Scientist: The site has a tryptophan on a helix, with a phenylalanine one turn away and an arginine on a nearby loop. It belongs to pyridoxamine 5'-phosphate oxidase from Actinomycetes, and the binder is an 81-residue helical miniprotein.

Target sequence: MNDTTRTSEAELREKVRELMNDTRIAMLTSVDTDGTLVSRPMGTQEVVEDGDVWFITTADSDIVDELAVDSQVNVAYSGKSSWVSVSGTATVVRDVAKQKELWNTFTSAWFDGGADDPAVRLIRVTPHTAQYWDSPGGVRTMLSMLTSAATKGTPKTGESRTVDM

Starting binder: SKKEKYEIKTVFMIVYFSIVNIMDEEGEEREASRENLKAWLRELMREYGNNPKAYAGLEKVLNAKSLEEGKEIVLEFLKSL

Predicted complex (target, then binder):
């Protein structure tokens, strides 16, 4: 593979990260103890270049028990005109230094104690693959579809890419 | 109950971040988003009609004089649970 191919992949990972970081609530899907897929909204944390995806929860939350049995997860981000699906695995950790790094005004209100409260847990998602859709907006989307129909080509309805995380 | 408390906290988390998102918008988009939030708050108040604490919290957010005040009201409510 040449350097151009690697740069393109790095650009796609950066694009995915930008879309994720524009979204403040994501749906985290896990496998419950009955084998059913379940989801809940979770406040997002900034995803950095080397980045795992982090969430903050409590030791008594259902997801802690679920991830101990089956670590498979999906994280879904829905923006105004963009969507990201991240498949990966998750572990529950207690890491007071990382908890303090992630702590903010909202988490201070959500949790009774501080970042070092014994009940605080982190969910660490290791991403494996991601796919995104980034609609270019109504006018551009419509023009692309009309152009594609006239040429009998596949309509362009936006940008969709799958990247390894 | 713990389940009910978690559900209420989740609703207020969504309200909090909806306010934050609106604060990042400008002009007509911001005003439309603010009106959508108010409509949603009224629906939530109907849903929580049997929970006086949640109802009062939602009403305070609805009646906030600014987005910043609304954000602070949500934080105060979360701390009170």

Colleague: Every structure and change in binding here is a computational prediction, not a measurement. The binder's first helix runs past the target's Trp110, Phe106, Pro41, Ile25 and Arg24, and its fourth lies beside the target's Thr105, Phe106 and Ala109.

Scientist: What happens with p.Ile14Gly and p.Phe17Leu in the binder's first helix?

Colleague: The pair is computed to be strongly unfavorable. Ile14 rests against the target's Ile25, while Phe17 spans its Arg24, Ile25 and Phe106. The variant has no reliable placement, plausibly because both substitutions shrink this hydrophobic surface and glycine loosens the helix.

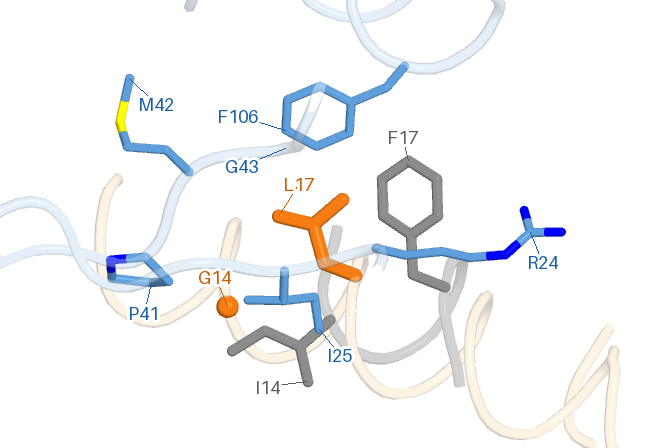
Binder p.Phe17Leu and p.Ile14Gly near target Arg24, Ile25, Pro41 and Phe106, with old side chains gray, new ones orange and target residues blue. Here and below, any dashes link polar atoms that lie close in one sampled model; the text goes by what most predictions agree on, which may be fewer bonds.

Scientist: And p.Asp24Trp with p.Leu75Tyr?

Colleague: These are computed to be very unfavorable, with no dependable binding position. The binder's Asp24 forms a salt bridge with the target's Arg24, which tryptophan cannot replace. Leu75, in the fourth helix, meets the target's Thr105, Phe106 and Ala109, where tyrosine may be too bulky.

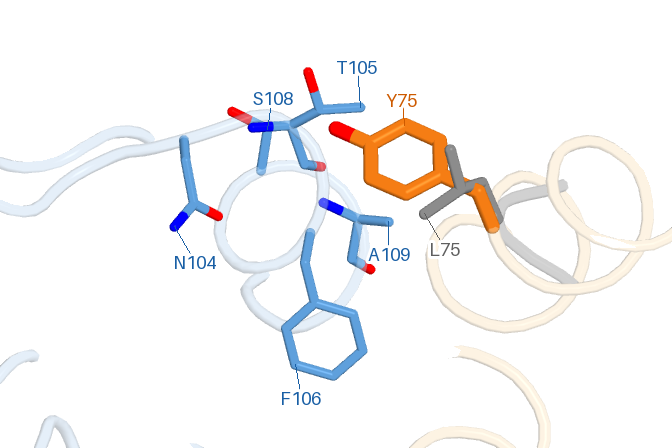
Binder p.Leu75Tyr, laid onto the earlier design's pose, beside target Thr105, Phe106 and Ala109.

Scientist: How about p.Val20Leu and p.Leu78Ile?

Colleague: The variant is computed to be about neutral and is not kept. Leu20, in the first helix, touches the target's Arg24 as valine does. Ile78, in the fourth, retains the target's Phe106 and Ala109 and adds Trp110, while the binder's Lys2 reaches the target's Asp60. Extra contacts need not improve predicted binding.

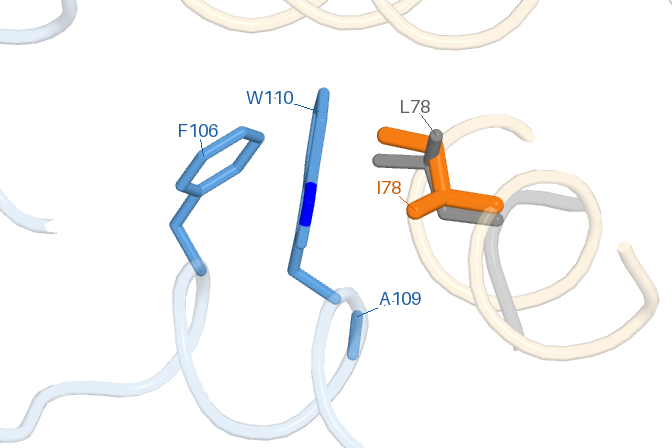
Binder p.Leu78Ile beside target Phe106, Ala109 and Trp110.

Scientist: What of p.Glu25Asp, in the loop after the first helix, with p.Leu75Arg?

Colleague: Together they are computed to be highly unfavorable, and the docking becomes uncertain. The shorter aspartate may miss Glu25's salt bridge to the target's Lys80, and arginine brings charge to the largely nonpolar patch that Leu75 covers.

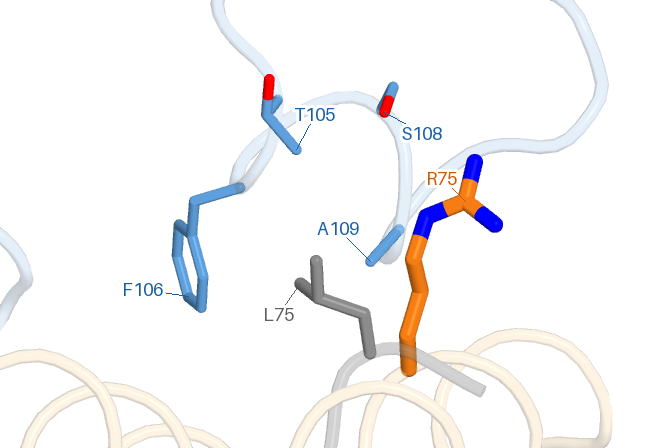
Binder p.Leu75Arg beside target Thr105, Phe106 and Ala109.

Scientist: Suppose the binder takes p.Lys9Glu and p.Leu78Tyr.

Colleague: That is computed to be sharply unfavorable, leaving no trustworthy complex. Lys9, in the first helix, lies along the target's Trp110 and hydrogen-bonds to its backbone. Glutamate cannot donate that bond, and tyrosine may crowd the target's Phe106 and Ala109.

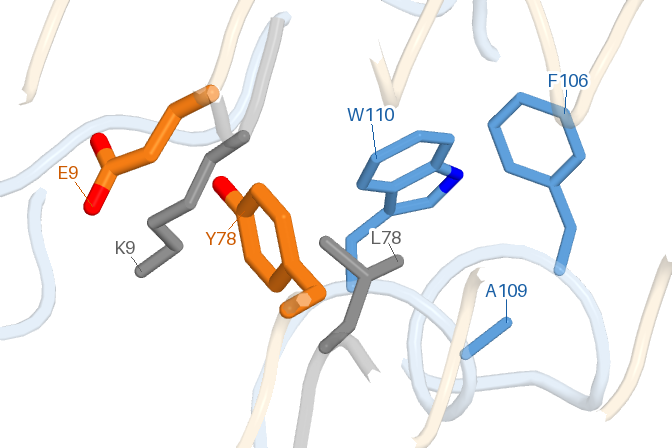
Binder p.Leu78Tyr and p.Lys9Glu near target Phe106, Ala109 and Trp110.

Scientist: What do p.Tyr16Phe in the first helix and p.Lys79Ala in the fourth do?

Colleague: They are computed to be unfavorable. Phe16 still meets the target's Phe106, and Ala79 trades lysine's packing against the target's Ala109 for a hydrogen bond between backbones. The binder's Ile14 and Leu78 gain the target's Pro41 and Trp110, respectively. The missing hydroxyl or lysine chain may matter, but the contacts offer no clear explanation.

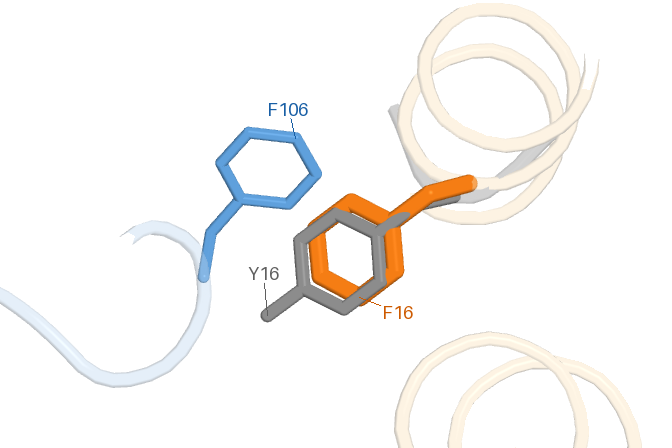
Binder p.Tyr16Phe beside target Phe106.

Scientist: And p.Val11Ala with p.Val20Leu, both in the first helix?

Colleague: This combination is computed to be favorable and becomes the best design so far. Position 11 has no lasting target contact either way, and Leu20 stays against the target's Arg24. The binder's Tyr6 and Leu75 actually lose the target's Trp110 and Phe106, respectively. Both new residues suit a helix better than valine, which may help, though p.Val20Leu brings no gain when paired with p.Leu78Ile.

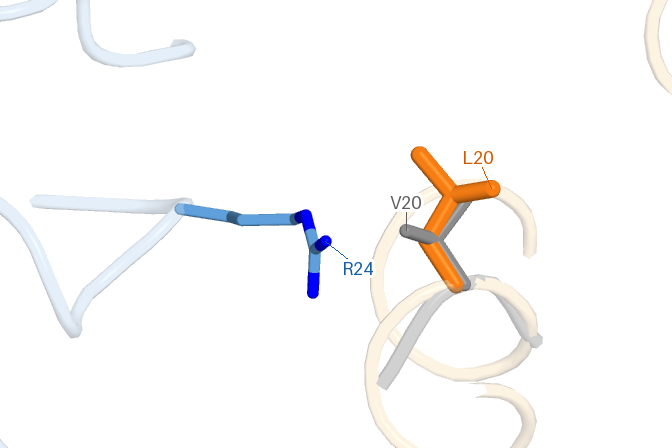
Binder p.Val20Leu beside target Arg24.

Scientist: From that design, what about p.Lys9Leu and p.Asp24Gln?

Colleague: The effect is computed to be severely unfavorable, and the binder's position is unresolved. Leucine cannot make Lys9's hydrogen bond to the target's Trp110, and glutamine lacks the charge for a salt bridge with the target's Arg24. Either loss could be responsible.

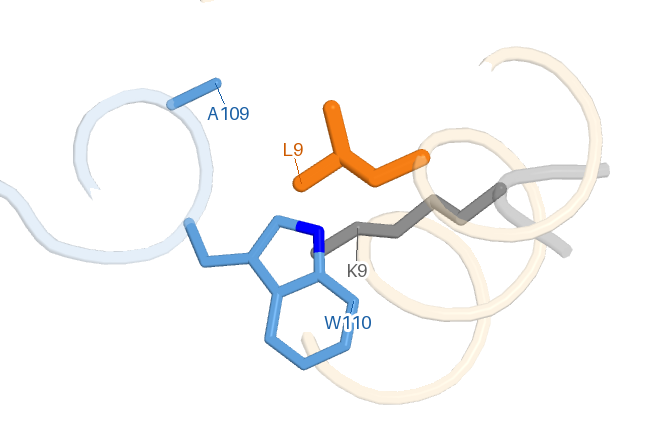
Binder p.Lys9Leu near target Ala109 and Trp110.

Scientist: How do p.Asn21Asp in the first helix and p.Trp40Tyr in the second fare?

Colleague: They are computed to be favorable, and both carry forward. Asn21's hydrogen bond to the target's Arg24 becomes a salt bridge, while the binder's position 40 makes no consistent target contact. Added negative charge by the arginine is the likelier cause, though the substitutions arrive together.

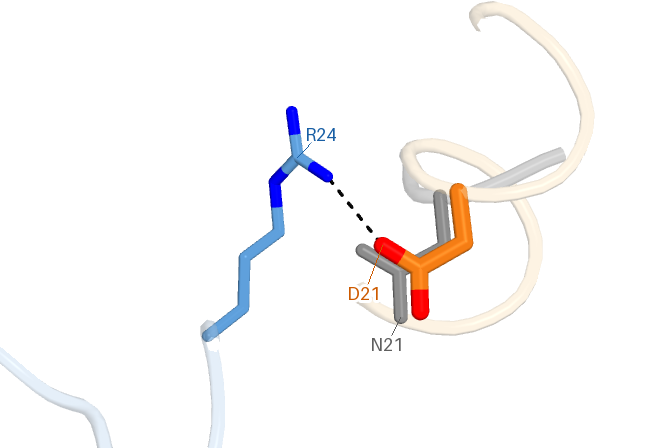
Binder p.Asn21Asp beside target Arg24.

Scientist: Then p.Asp21Asn, with p.Leu67Asp in the fourth helix?

Colleague: That variant is computed to be unfavorable. The bridge to the target's Arg24 reverts to a hydrogen bond, consistent with a preference for charge there. But Asp67, which like leucine has no stable target contact, could also unsettle the binder's fold.

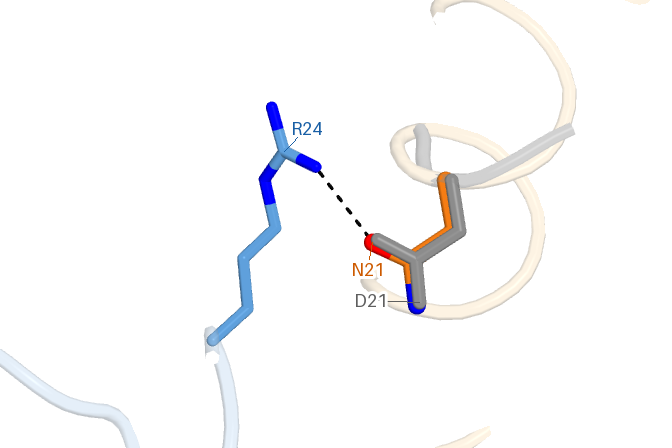
Binder p.Asp21Asn beside target Arg24.

Scientist: What follows from p.Glu29Ala in the second helix and p.Lys79Arg?

Colleague: Their net effect is computed to be negligible, so neither stays. Ala29 gives up glutamate's packing and salt bridge with the target's Lys80, while Arg79 leans on the target's Ala109 as lysine does. That bridge seems dispensable, unless the arginine compensates.

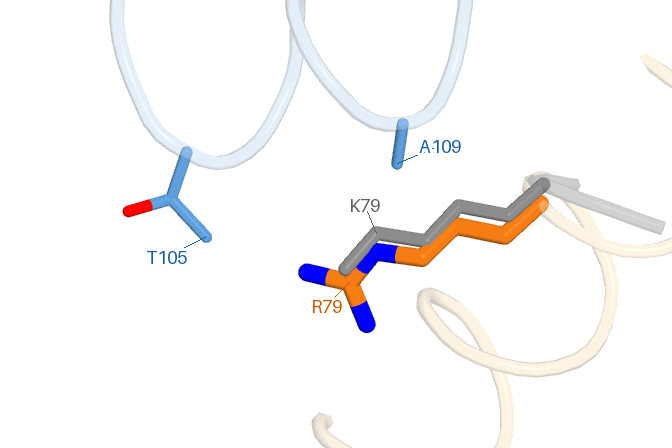
Binder p.Lys79Arg near target Thr105 and Ala109.

Scientist: And p.Tyr6His with p.Leu20Arg, in the first helix?

Colleague: These are computed to be heavily unfavorable, with no convincing docked arrangement. In the best design so far, Tyr6 is back against the target's Trp110, and histidine offers a smaller, more polar ring. Arg20 would bring positive charge beside the target's Arg24, probably repelling it.

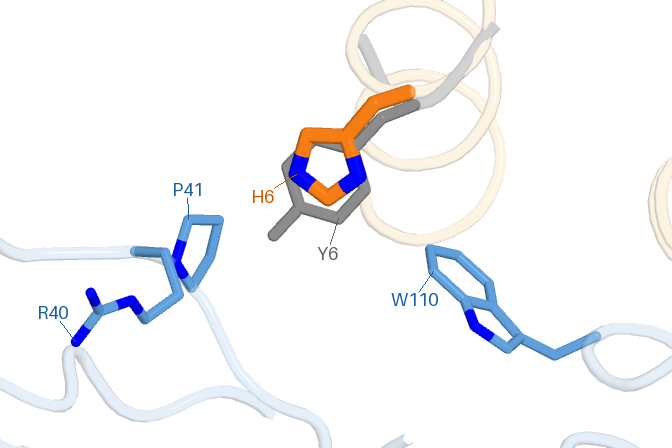
Binder p.Tyr6His, laid onto the earlier design's pose, near target Arg40, Pro41 and Trp110.

Scientist: What about p.Tyr48Trp in the second helix and p.Lys71Pro in the fourth?

Colleague: The pair is computed to be favorable and gives a new best design so far. Neither position steadily touches the target, before or after, but the binder's Leu75 regains the target's Phe106. A shift in how the helices sit is possible, although the contacts leave the cause open.

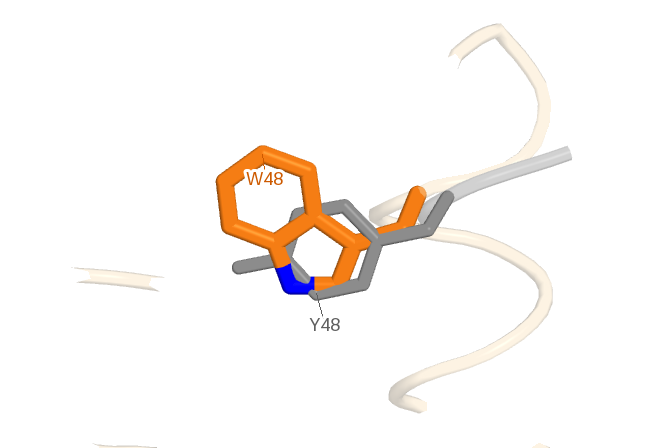
Binder p.Tyr48Trp, with no target residue close enough to be drawn.

Scientist: Building on that, p.Tyr16Trp and p.Glu29Ile?

Colleague: A large unfavorable change is computed, and the binding mode is no longer well defined. Tyr16 sits against the target's Phe106, where tryptophan may not fit. Glu29 now only brushes the target's Lys80, and its earlier replacement by alanine is tolerated, so I suspect the larger ring.

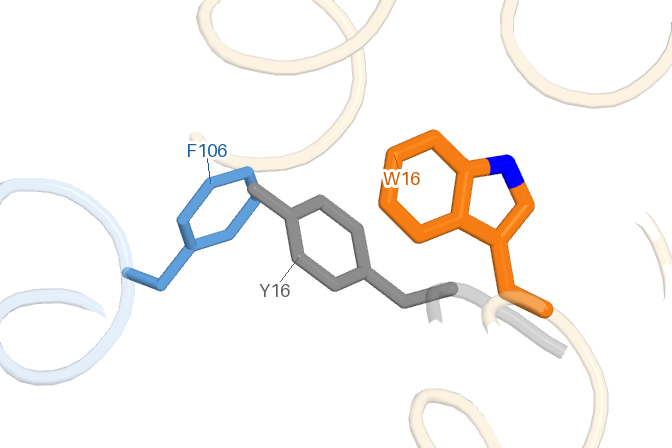
Binder p.Tyr16Trp beside target Phe106.

Scientist: How about p.Glu25Ala with p.Glu76Gln in the fourth helix?

Colleague: The result is computed to be essentially unchanged, and neither is adopted. Ala25 loses the salt bridge to the target's Lys80, and position 76 has no persistent target contact in either form. This hints that arginine at 75 does more of the damage in the earlier p.Glu25Asp variant.

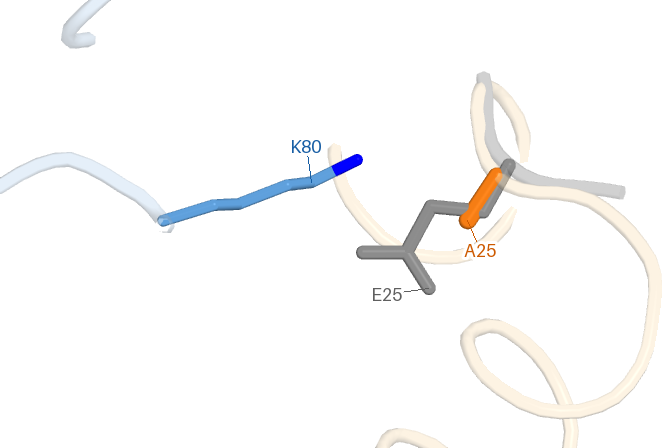
Binder p.Glu25Ala near target Lys80.

Scientist: And p.Ser33Glu in the second helix with p.Leu75Met?

Colleague: They are computed to be markedly unfavorable. Glu33 loses serine's hydrogen bond to the target's Lys80 and forms no salt bridge in return. Met75 keeps the target's Thr105 and Ala109 but loses Phe106. Leucine's branched shape may fit better, yet the p.Val11Ala variant improves despite losing that same contact, so it is an incomplete explanation.

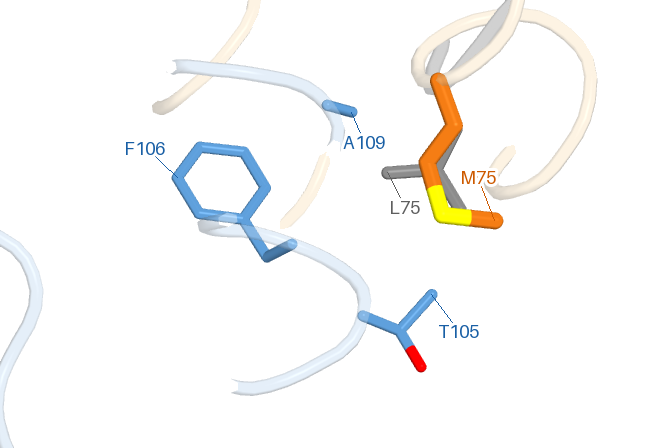
Binder p.Leu75Met beside target Thr105, Phe106 and Ala109.

Scientist: What happens with p.Thr10Met and p.Phe17Thr in the first helix?

Colleague: This variant is computed to be strongly unfavorable. Met10 keeps threonine's contact with the target's Pro41. Thr17 still touches the target's Arg24 and Ile25 but no longer reaches Phe106, suggesting that the aromatic ring is needed to span them.

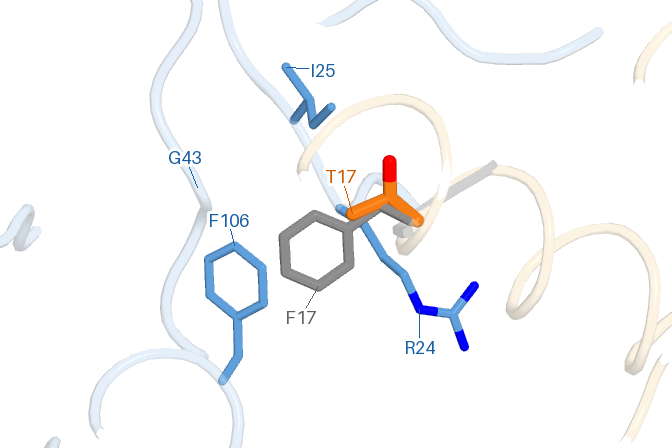
Binder p.Phe17Thr near target Arg24, Ile25, Gly43 and Phe106.

Scientist: Which design is best overall?

Colleague: The one carrying p.Val11Ala, p.Val20Leu, p.Asn21Asp, p.Trp40Tyr, p.Tyr48Trp and p.Lys71Pro. It is computed to be far more favorable than the start, with a confidently predicted interface.

Final binder: SKKEKYEIKTAFMIVYFSILDIMDEEGEEREASRENLKAYLRELMREWGNNPKAYAGLEKVLNAKSLEEGPEIVLEFLKSL

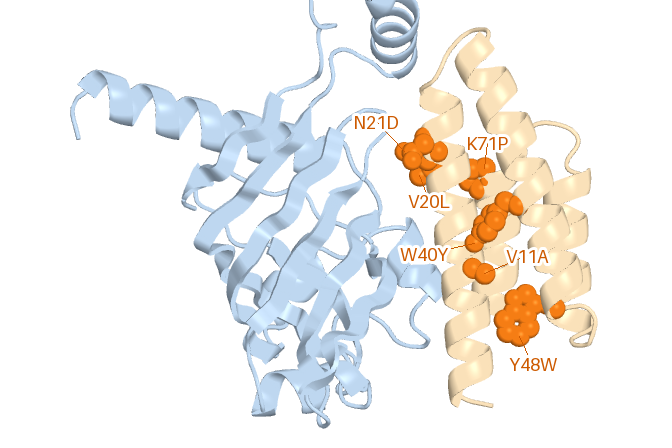
The whole final complex, with the target pale blue, the binder pale orange and side chains that differ from the start as orange spheres.

Scientist: So what does this target want from a binder?

Colleague: The predictions favor a fitted hydrophobic face. Phe17 and Ile14 cover the target's Ile25, while Tyr16, Phe17, Leu75 and Leu78 surround its Phe106. Met13, never varied, lies between the target's Pro41, Met42, Phe106 and Trp110. That tryptophan is also met by the binder's Tyr6 ring and Lys9's long, hydrogen-bonding chain. Around the target's Arg24, the predictions favor acids at binder positions 21 and 24 and a nonpolar residue at 20, whereas salt bridges to its Lys80 look optional.

Because the substitutions come in pairs, individual preferences remain inferences. With that caution, avoid shrinking binder positions 14 and 17, putting larger rings at 16 or 78, replacing Lys9 or Leu75, and placing positive charge beside the target's Arg24.